# Editing a nanobody against a bacterial cupin

The target is a bacterial cupin, possibly one domain of a larger protein: MSREAGPFHLDSTYFRLRPDASAQPLPVGESFWQELSSGALGDFHNEYLVTTHSFSENWPMWEMHPNGDEIVVLLSGSVDFILEKKTGNRVMPLRDCGGWVLVPSGMWHTAKVNAPSTMLFITAGEGTQHRQVDL

The starting nanobody, numbered sequentially along its chain rather than by an antibody scheme: QVQLQESGGGLVQSGGSLRLSCAASRNSFILNIMGWYRQAPGNQRELVASITDGGSTNYVDSVKGRFTISRDIAENTVYLQMNSLNPEDTAVYYCKGEKYVLKGTLEYWGKGTQVTVSS

Folding the sequences together gives this model.
Amino acid sequence: MSREAGPFHLDSTYFRLRPDASAQPLPVGESFWQELSSGALGDFHNEYLVTTHSFSENWPMWEMHPNGDEIVVLLSGSVDFILEKKTGNRVMPLRDCGGWVLVPSGMWHTAKVNAPSTMLFITAGEGTQHRQVDL
Amino acid sequence: QVQLQESGGGLVQSGGSLRLSCAASRNSFILNIMGWYRQAPGNQRELVASITDGGSTNYVDSVKGRFTISRDIAENTVYLQMNSLNPEDTAVYYCKGEKYVLKGTLEYWGKGTQVTVSS
Repeated sequence: MSREAGPFHLDSTYFRLRPDASAQPLPVGESFWQELSSGALGDFHNEYLVTTHSFSENWPMWEMHPNGDEIVVLLSGSVDFILEKKTGNRVMPLRDCGGWVLVPSGMWHTAKVNAPSTMLFITAGEGTQHRQVDL
Repeated sequence: QVQLQESGGGLVQSGGSLRLSCAASRNSFILNIMGWYRQAPGNQRELVASITDGGSTNYVDSVKGRFTISRDIAENTVYLQMNSLNPEDTAVYYCKGEKYVLKGTLEYWGKGTQVTVSS
């Protein structure tokens, strides 16, 4: 079975990056996140998911990925990307298209959104945990 | 597909009590937040109470001390005990569920149940 080369668009197609260095396009329909959450798309063990998301408000939660790193890229807008640390949170401003950060495995993180923003994520998402942001 | 089903609404006299229930469809994933919203005619839908999967609760000021939200995590069900009801509590009550996904949330709404408090 030959693989389609595209073109693809991040609004309608994500990618699954497999351990063998292959990439699988994932169509993003209305049920994508429900299918992912239910396990219908598999467990993504040792895999990365390439996604995009747009935000106009601060994130309501912290996230943590225990089974791998995450790369976060600003495509448009303005955010303060925040890593939780015992000695005080580390704030990393992202202001320009192509600004990016590495989120190490196990690191709780969130974002404050200064303007409507679109970001690309490369996430080792197996076992992801969430925690509400305290006000 | 997660579906939320409310029950327990109805007509009650002022000062009375009702207990609302909302169950998520069988074999659904556990929702991170469940809660109750209400909408009286001519008003916007407003939060009444919410509860997280860790047990943290939030209430609108007008119901504090009178309403109690609780949930059964294993049954994916949320309850709202409503005491000391007054006519201003008359509204359609909606169950809401939220599931965290990567960088976002999925929201689910029930169809609502009518609560009418007579004087």

All structures and effects on binding described here were computed, and none was measured in a laboratory.

Trial 1. The binder's CDR3 took p.Lys99Gln and p.Tyr108Glu together, and the pair ranked lower than the starting design. Lys99 had only grazed the target's Ser37, and Tyr108 its Gln34. The variant could not be placed confidently on the target. Such light contacts explain little, though removing a positive charge while adding a negative one may have unsettled the loop.

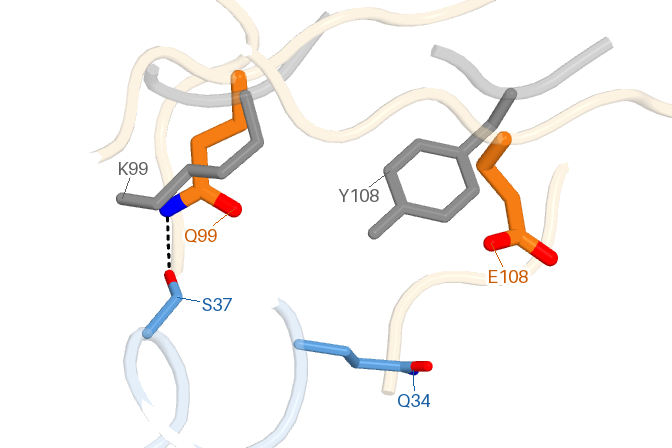
The edits p.Lys99Gln and p.Tyr108Glu near target Gln34 and Ser37, with old side chains in gray, new ones in orange and target residues in blue. These views use one predicted model apiece and draw its polar contacts as dashes; the text goes by what most predictions agree on, which may be fewer bonds.

Trial 2. Combining p.Phe29Pro in CDR1 with p.Ser56Arg in CDR2 left the ranking about the same. Phe29 had rested against the target's Gln34, Ser37 and Ser38, whereas proline made no lasting contact. Arg56 brushed target Asp134, which serine had not reached. Either the phenyl ring contributed little or the changes offset each other. The starting design remained the running best.

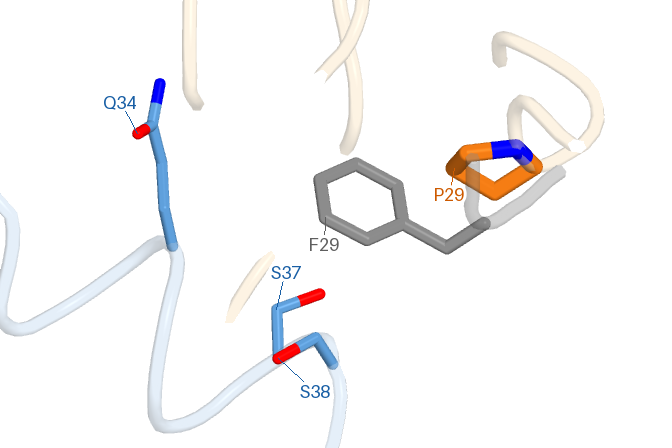
The edit p.Phe29Pro beside target Gln34, Ser37 and Ser38.

Trial 3. With p.Val101Thr in CDR3, the design scored far below the running best. Val101 had packed against the target's Trp33 while its backbone hydrogen-bonded to target His130, and the variant had no reliable pose. Threonine has nearly the shape of valine, with a hydroxyl in place of a methyl, so the result suggests that this spot beside the tryptophan favors a nonpolar surface.

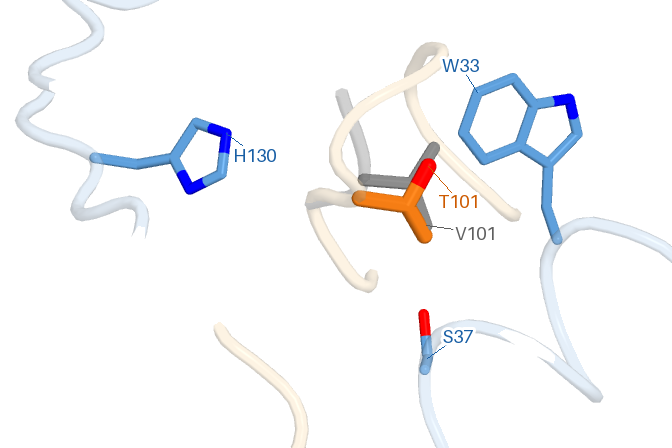
The edit p.Val101Thr, laid onto the earlier design's pose, with target Trp33, Ser37 and His130.

Trial 4. The CDR3 edit p.Tyr100Arg underperformed badly in silico. The tyrosine had lain against the target's Met61 and His130, and with arginine the model found no convincing arrangement. Methionine and histidine both pack well against aromatic rings, and a flexible, charged chain was probably a poor substitute.

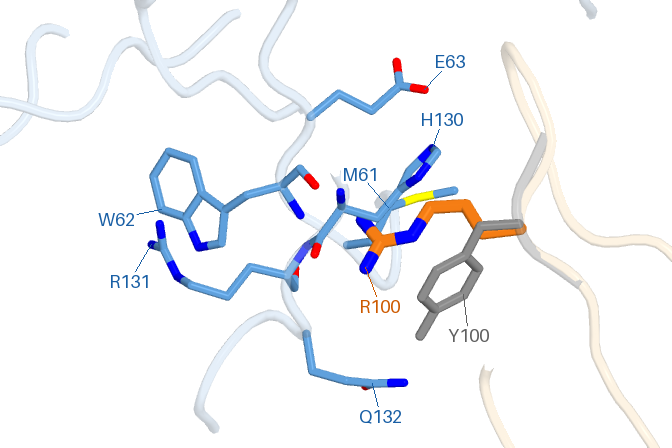
The edit p.Tyr100Arg, overlaid on the earlier design's pose, with target residues including Met61, His130 and Gln132.

Trial 5. On its own, p.Lys99Ile in CDR3 ranked far lower than the running best. Lysine's slight touch on target Ser37 hardly accounts for that, and the variant's placement was uncertain. Since the glutamine variant had also fallen, Lys99 may help hold the loop in shape or supply a useful charge.

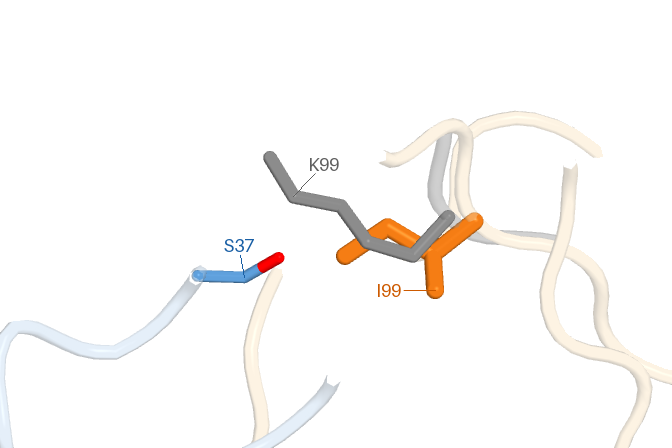
The edit p.Lys99Ile near target Ser37.

Trial 6. The edits p.Ile33Thr in CDR1 and p.Leu106Arg in CDR3 together scored well below the running best, a large drop. The binder's Ile33 had just reached target Gln132, while Leu106 had packed against the target's Trp33 and Gln34. No dependable pose emerged. Putting a charge where leucine had covered the tryptophan is a plausible cause, but the edits were not tested separately.

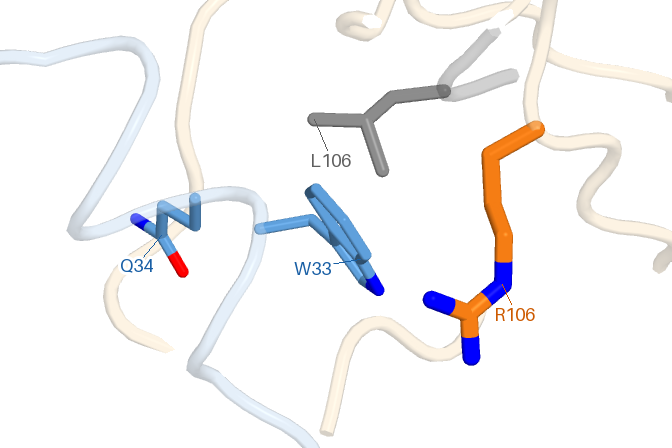
The edit p.Leu106Arg beside target Trp33 and Gln34.

Trial 7. A design carrying p.Val101Tyr in CDR3 underperformed the running best in silico. Valine's contacts with the target's Trp33 and His130 gave way to a complex that could not be modelled with confidence. The drop was smaller than with threonine. Together, the results suggest that the position suits a side chain that is both compact and nonpolar.

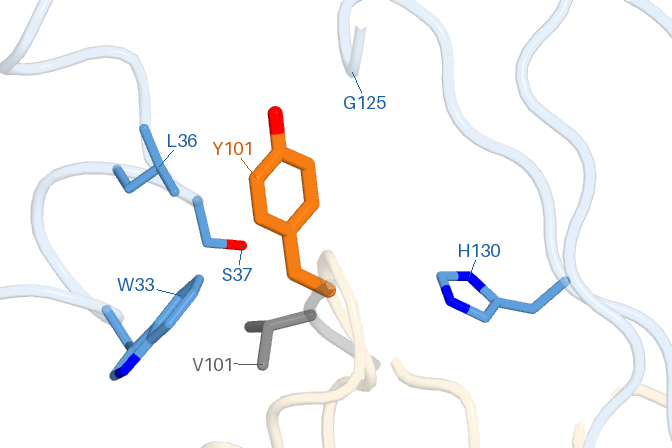
The edit p.Val101Tyr among target Trp33, Leu36, Ser37, Gly125 and His130.

Trial 8. Pairing p.Val101Tyr with its CDR3 neighbor p.Leu102Ile also ranked lower than the running best. Leu102 had packed against the target's Trp33, Thr123 and Thr128, with a backbone hydrogen bond to target His53. Again the pose was uncertain. The tyrosine alone had given a similar drop, so isoleucine offered no rescue, and its own effect remained unclear.

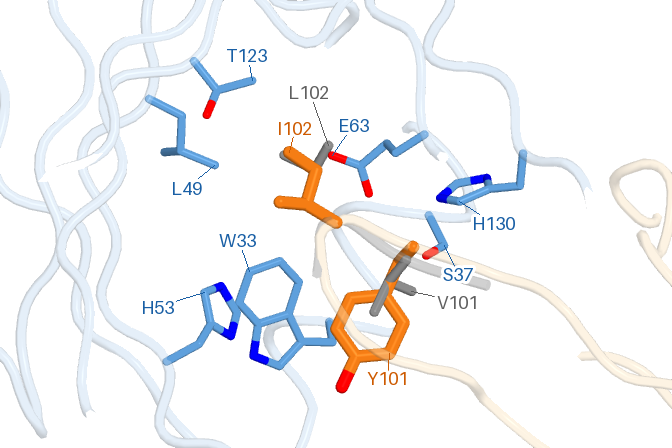
The edits p.Val101Tyr and p.Leu102Ile, with target residues including Trp33, His53, Thr123 and His130.

Trial 9. The CDR3 edit p.Gly104Val scored above the starting design and became the running best. Glycine had only skimmed target Met61, whereas valine packed against target Trp33. The binder's Ile33, Thr52 and Tyr100 also settled against target Gln132. In exchange, Phe29 left target Ser38, Leu102 left target Thr123, and Val101 lost its backbone bond to target His130. Valine probably filled space beside the tryptophan, and it may also have stiffened the loop.

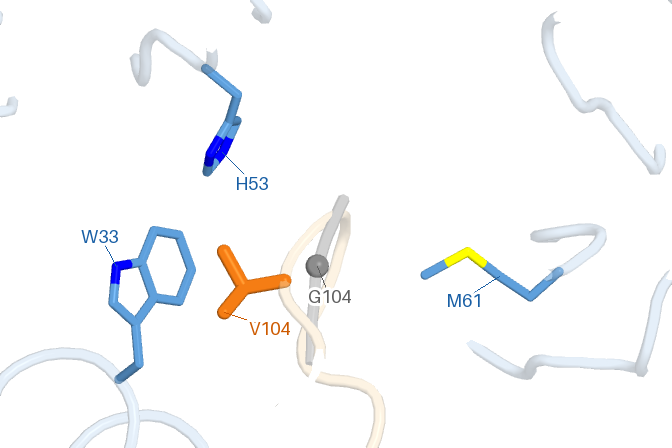
The edit p.Gly104Val with target Trp33, His53 and Met61.

Trial 10. Shortening a CDR3 side chain with p.Leu102Val made the design rank far lower. In the running best, Leu102 packed against the target's Trp33 and Thr128, and its backbone now bonded to target His130. Valine made only glancing contacts with these surroundings, including target Trp33, Thr123 and His130. The binder's Lys103 gained hydrogen bonds to the target's Glu63 and His109, but Ile33 came away from target Gln132. A shorter residue, branched close to the backbone, apparently could not sit as leucine did.

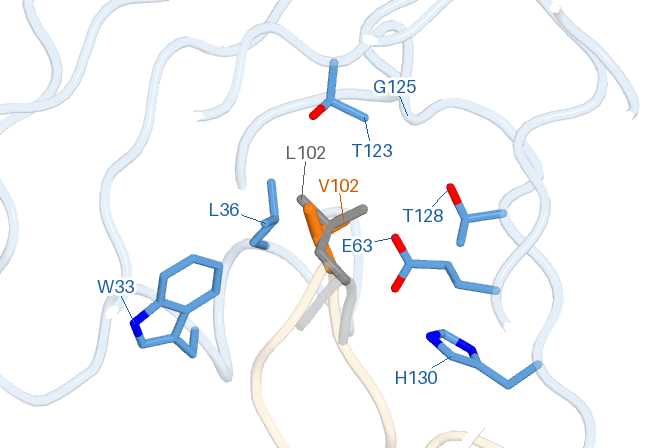
The edit p.Leu102Val, with target residues including Trp33, Thr123, Thr128 and His130.

Trial 11. The edit p.Val104Thr in CDR3 scored level with the running best, which kept its valine. Threonine preserved the packing against target Trp33 and added a hydrogen bond to target His53. The same swap had been costly at position 101. Here the hydroxyl found a partner, which may have repaid the cost of burying it.

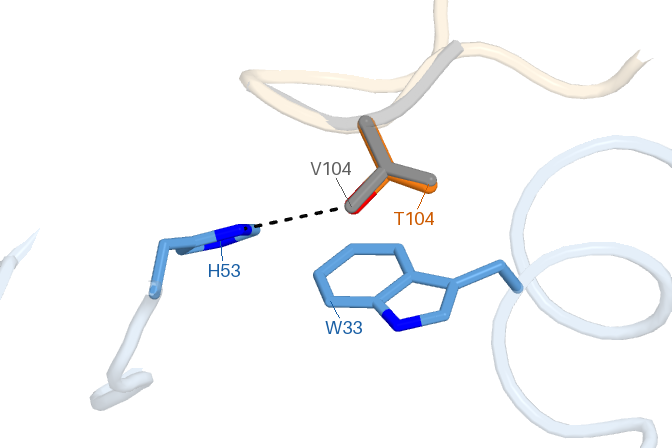
The edit p.Val104Thr between target Trp33 and His53.

Trial 12. Together, p.Tyr100Asn and p.Leu102Gly in CDR3 underperformed in silico. Tyr100 had packed against the target's Pro60, Met61, His130 and Gln132, also hydrogen-bonding to Gln132, but asparagine kept only His130. Gly102 retained the backbone bond to target His130 without leucine's packing, and the binder's Ile33 and Thr52 both lost target Gln132. The drop was milder than with p.Leu102Val alone, so side-chain size cannot be the whole story, and the surviving backbone bond may have helped.

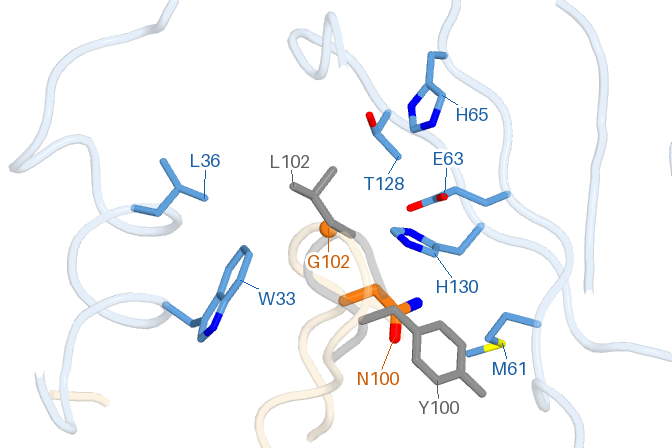
The edits p.Tyr100Asn and p.Leu102Gly, with target residues including Trp33, Met61, Thr128 and His130.

Trial 13. The CDR3 combination of p.Val101Tyr and p.Leu106Ser scored far below the running best. Val101 had nestled against the target's Trp33, Leu36 and Ser37, while tyrosine kept only Leu36. Ser106 made no consistent contact where leucine had covered target Trp33 and Gln34. New contacts elsewhere, including a backbone bond from the binder's Gln1 to target Gln34, came with a weaker hold on target Gln132. Both edited positions lost the tryptophan, a likely reason for the drop, though their shares are unknown.

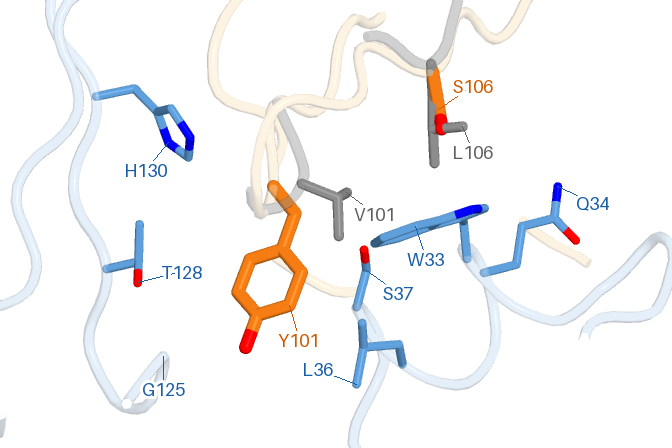
The edits p.Val101Tyr and p.Leu106Ser, with target residues including Trp33, Gln34, Leu36 and Ser37.

Trial 14. With p.Gly54Gln in CDR2 and p.Lys103Arg in CDR3, the design outperformed the running best in silico, and both edits were carried forward. Gln54 lightly touched the target's His130 and Arg131, where glycine had made no regular contact. Arg103 kept lysine's packing against target Phe55, Trp59, Glu63 and Phe121, and its salt bridges to Glu63 and Glu70. It added a hydrogen bond to target Thr123 and a backbone bond to Glu63, while packing against target His53 passed to Val104. Arginine's flat, charged tip suits an aromatic, acidic pocket, making it the likelier contributor, although neither edit was tried alone.

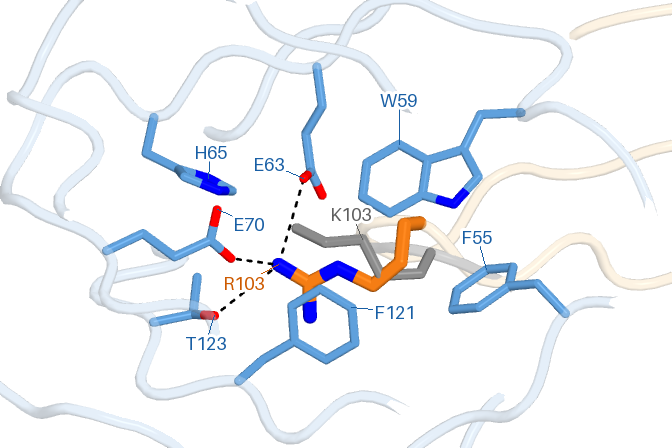
The edit p.Lys103Arg among target Phe55, Trp59, Glu63, His65, Glu70, Phe121 and Thr123.

Trial 15. The ranking was essentially unchanged by p.Phe29Ile in CDR1, and the edit was not kept. Phe29 had been leaning on target Ser37, and isoleucine made no persistent contact. Losing that packing at no apparent cost suggests that the position is peripheral.

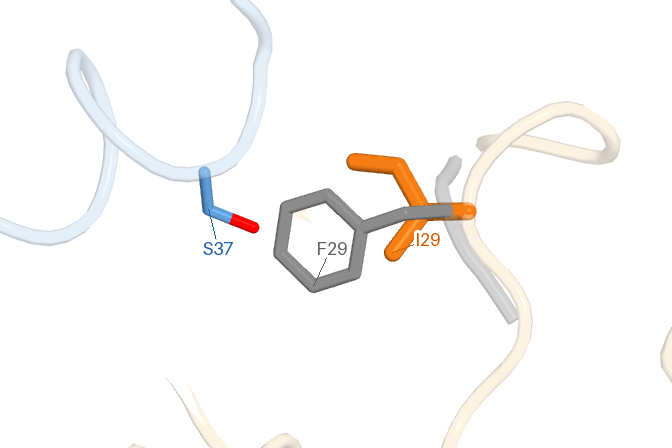
The edit p.Phe29Ile near target Ser37.

Trial 16. Introducing p.Tyr100Lys in CDR3 ranked far lower than the running best. Lysine still lay against the target's Met61 and His130, but it lost tyrosine's contact with Pro60 and both the packing and the hydrogen bond with Gln132. The binder's Thr52 also left target Gln132, and Arg103 no longer packed against target Glu63. As with arginine, a slender cation seemed unable to replace the broad ring.

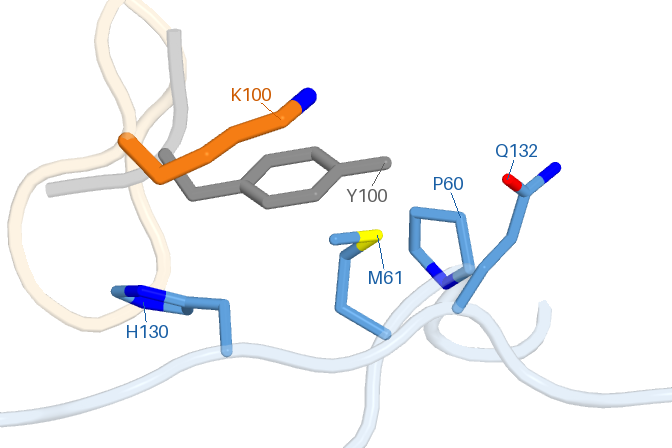
The edit p.Tyr100Lys with target Pro60, Met61, His130 and Gln132.

Trial 17. A design combining p.Phe29Pro in CDR1, p.Ser56Arg in CDR2 and p.Thr105Val in CDR3 scored above the running best and replaced it. Pro29 only brushed target Ser37, where phenylalanine had packed, and Arg56 again grazed target Asp134. Thr105 had been at the edge of the target's Pro60 and Met61, whereas valine packed against Pro60, a good nonpolar match. The first two edits had been neutral in trial 2, which points toward Val105, but that comparison used an earlier design and does not isolate it here.

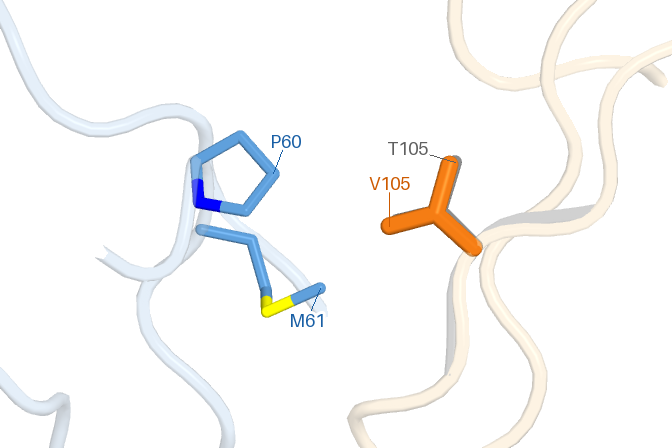
The edit p.Thr105Val beside target Pro60 and Met61.

Trial 18. The CDR3 edits p.Tyr100Leu and p.Val104Gln underperformed by a wide margin in silico. Tyr100 had spanned the target's Pro60, Met61, His130 and Gln132, and Val104 had packed against target Trp33 and His53. The variant had no trustworthy pose. Leucine lacks the ring, and glutamine is longer than the valine or threonine that had fitted, so either or both could be responsible.

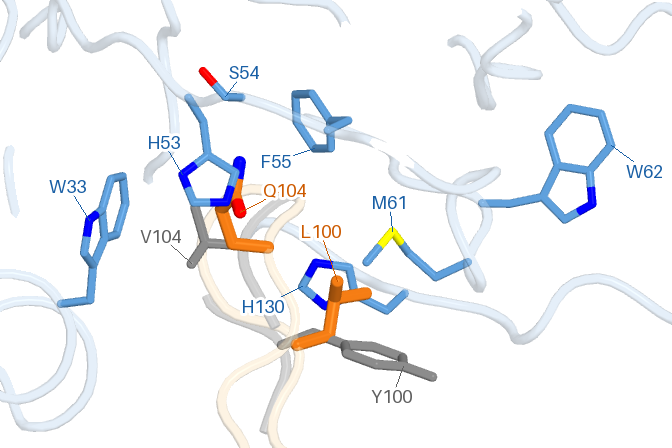
The edits p.Tyr100Leu and p.Val104Gln, laid onto the earlier design's pose, with target residues including Trp33, His53, Met61 and His130.

The best design overall came from trial 17 and carried p.Phe29Pro, p.Gly54Gln, p.Ser56Arg, p.Lys103Arg, p.Gly104Val and p.Thr105Val. It ranked far higher than the starting design, and its interface was predicted with moderate confidence.

The final sequence: QVQLQESGGGLVQSGGSLRLSCAASRNSPILNIMGWYRQAPGNQRELVASITDQGRTNYVDSVKGRFTISRDIAENTVYLQMNSLNPEDTAVYYCKGEKYVLRVVLEYWGKGTQVTVSS

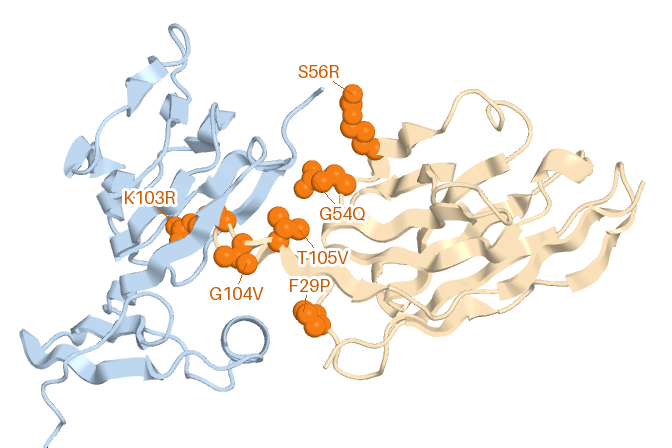
The whole final complex, with the target in pale blue, the binder in pale orange and the side chains that differ from the start as orange spheres.

For this target, the predictions favor an interface carried by CDR3 positions 100 to 106, with a positive charge amid mostly nonpolar side chains. That charge is Arg103, which meets the target's Glu63 and Glu70 in a pocket lined by Phe55, Trp59 and Phe121. Around target Trp33, they favor valine at binder position 101, valine or threonine at 104 and leucine at 106. Leu102 adds packing against target Thr128 and a backbone bond to target His130, and Val105 appears to suit target Pro60. Tyrosine is preferred at 100, where it covers the target's Pro60, Met61, His130 and Gln132, while the binder's Asn32, Ile33 and Thr52 also gather around Gln132.

The predictions argue against a positive charge at binder position 100, a polar or bulky residue at 101, valine at 102 and replacing Lys99. Polar or charged residues at 106 also look unfavorable, although they were tried only alongside other edits. Positions 29 and 56 appear to leave more freedom.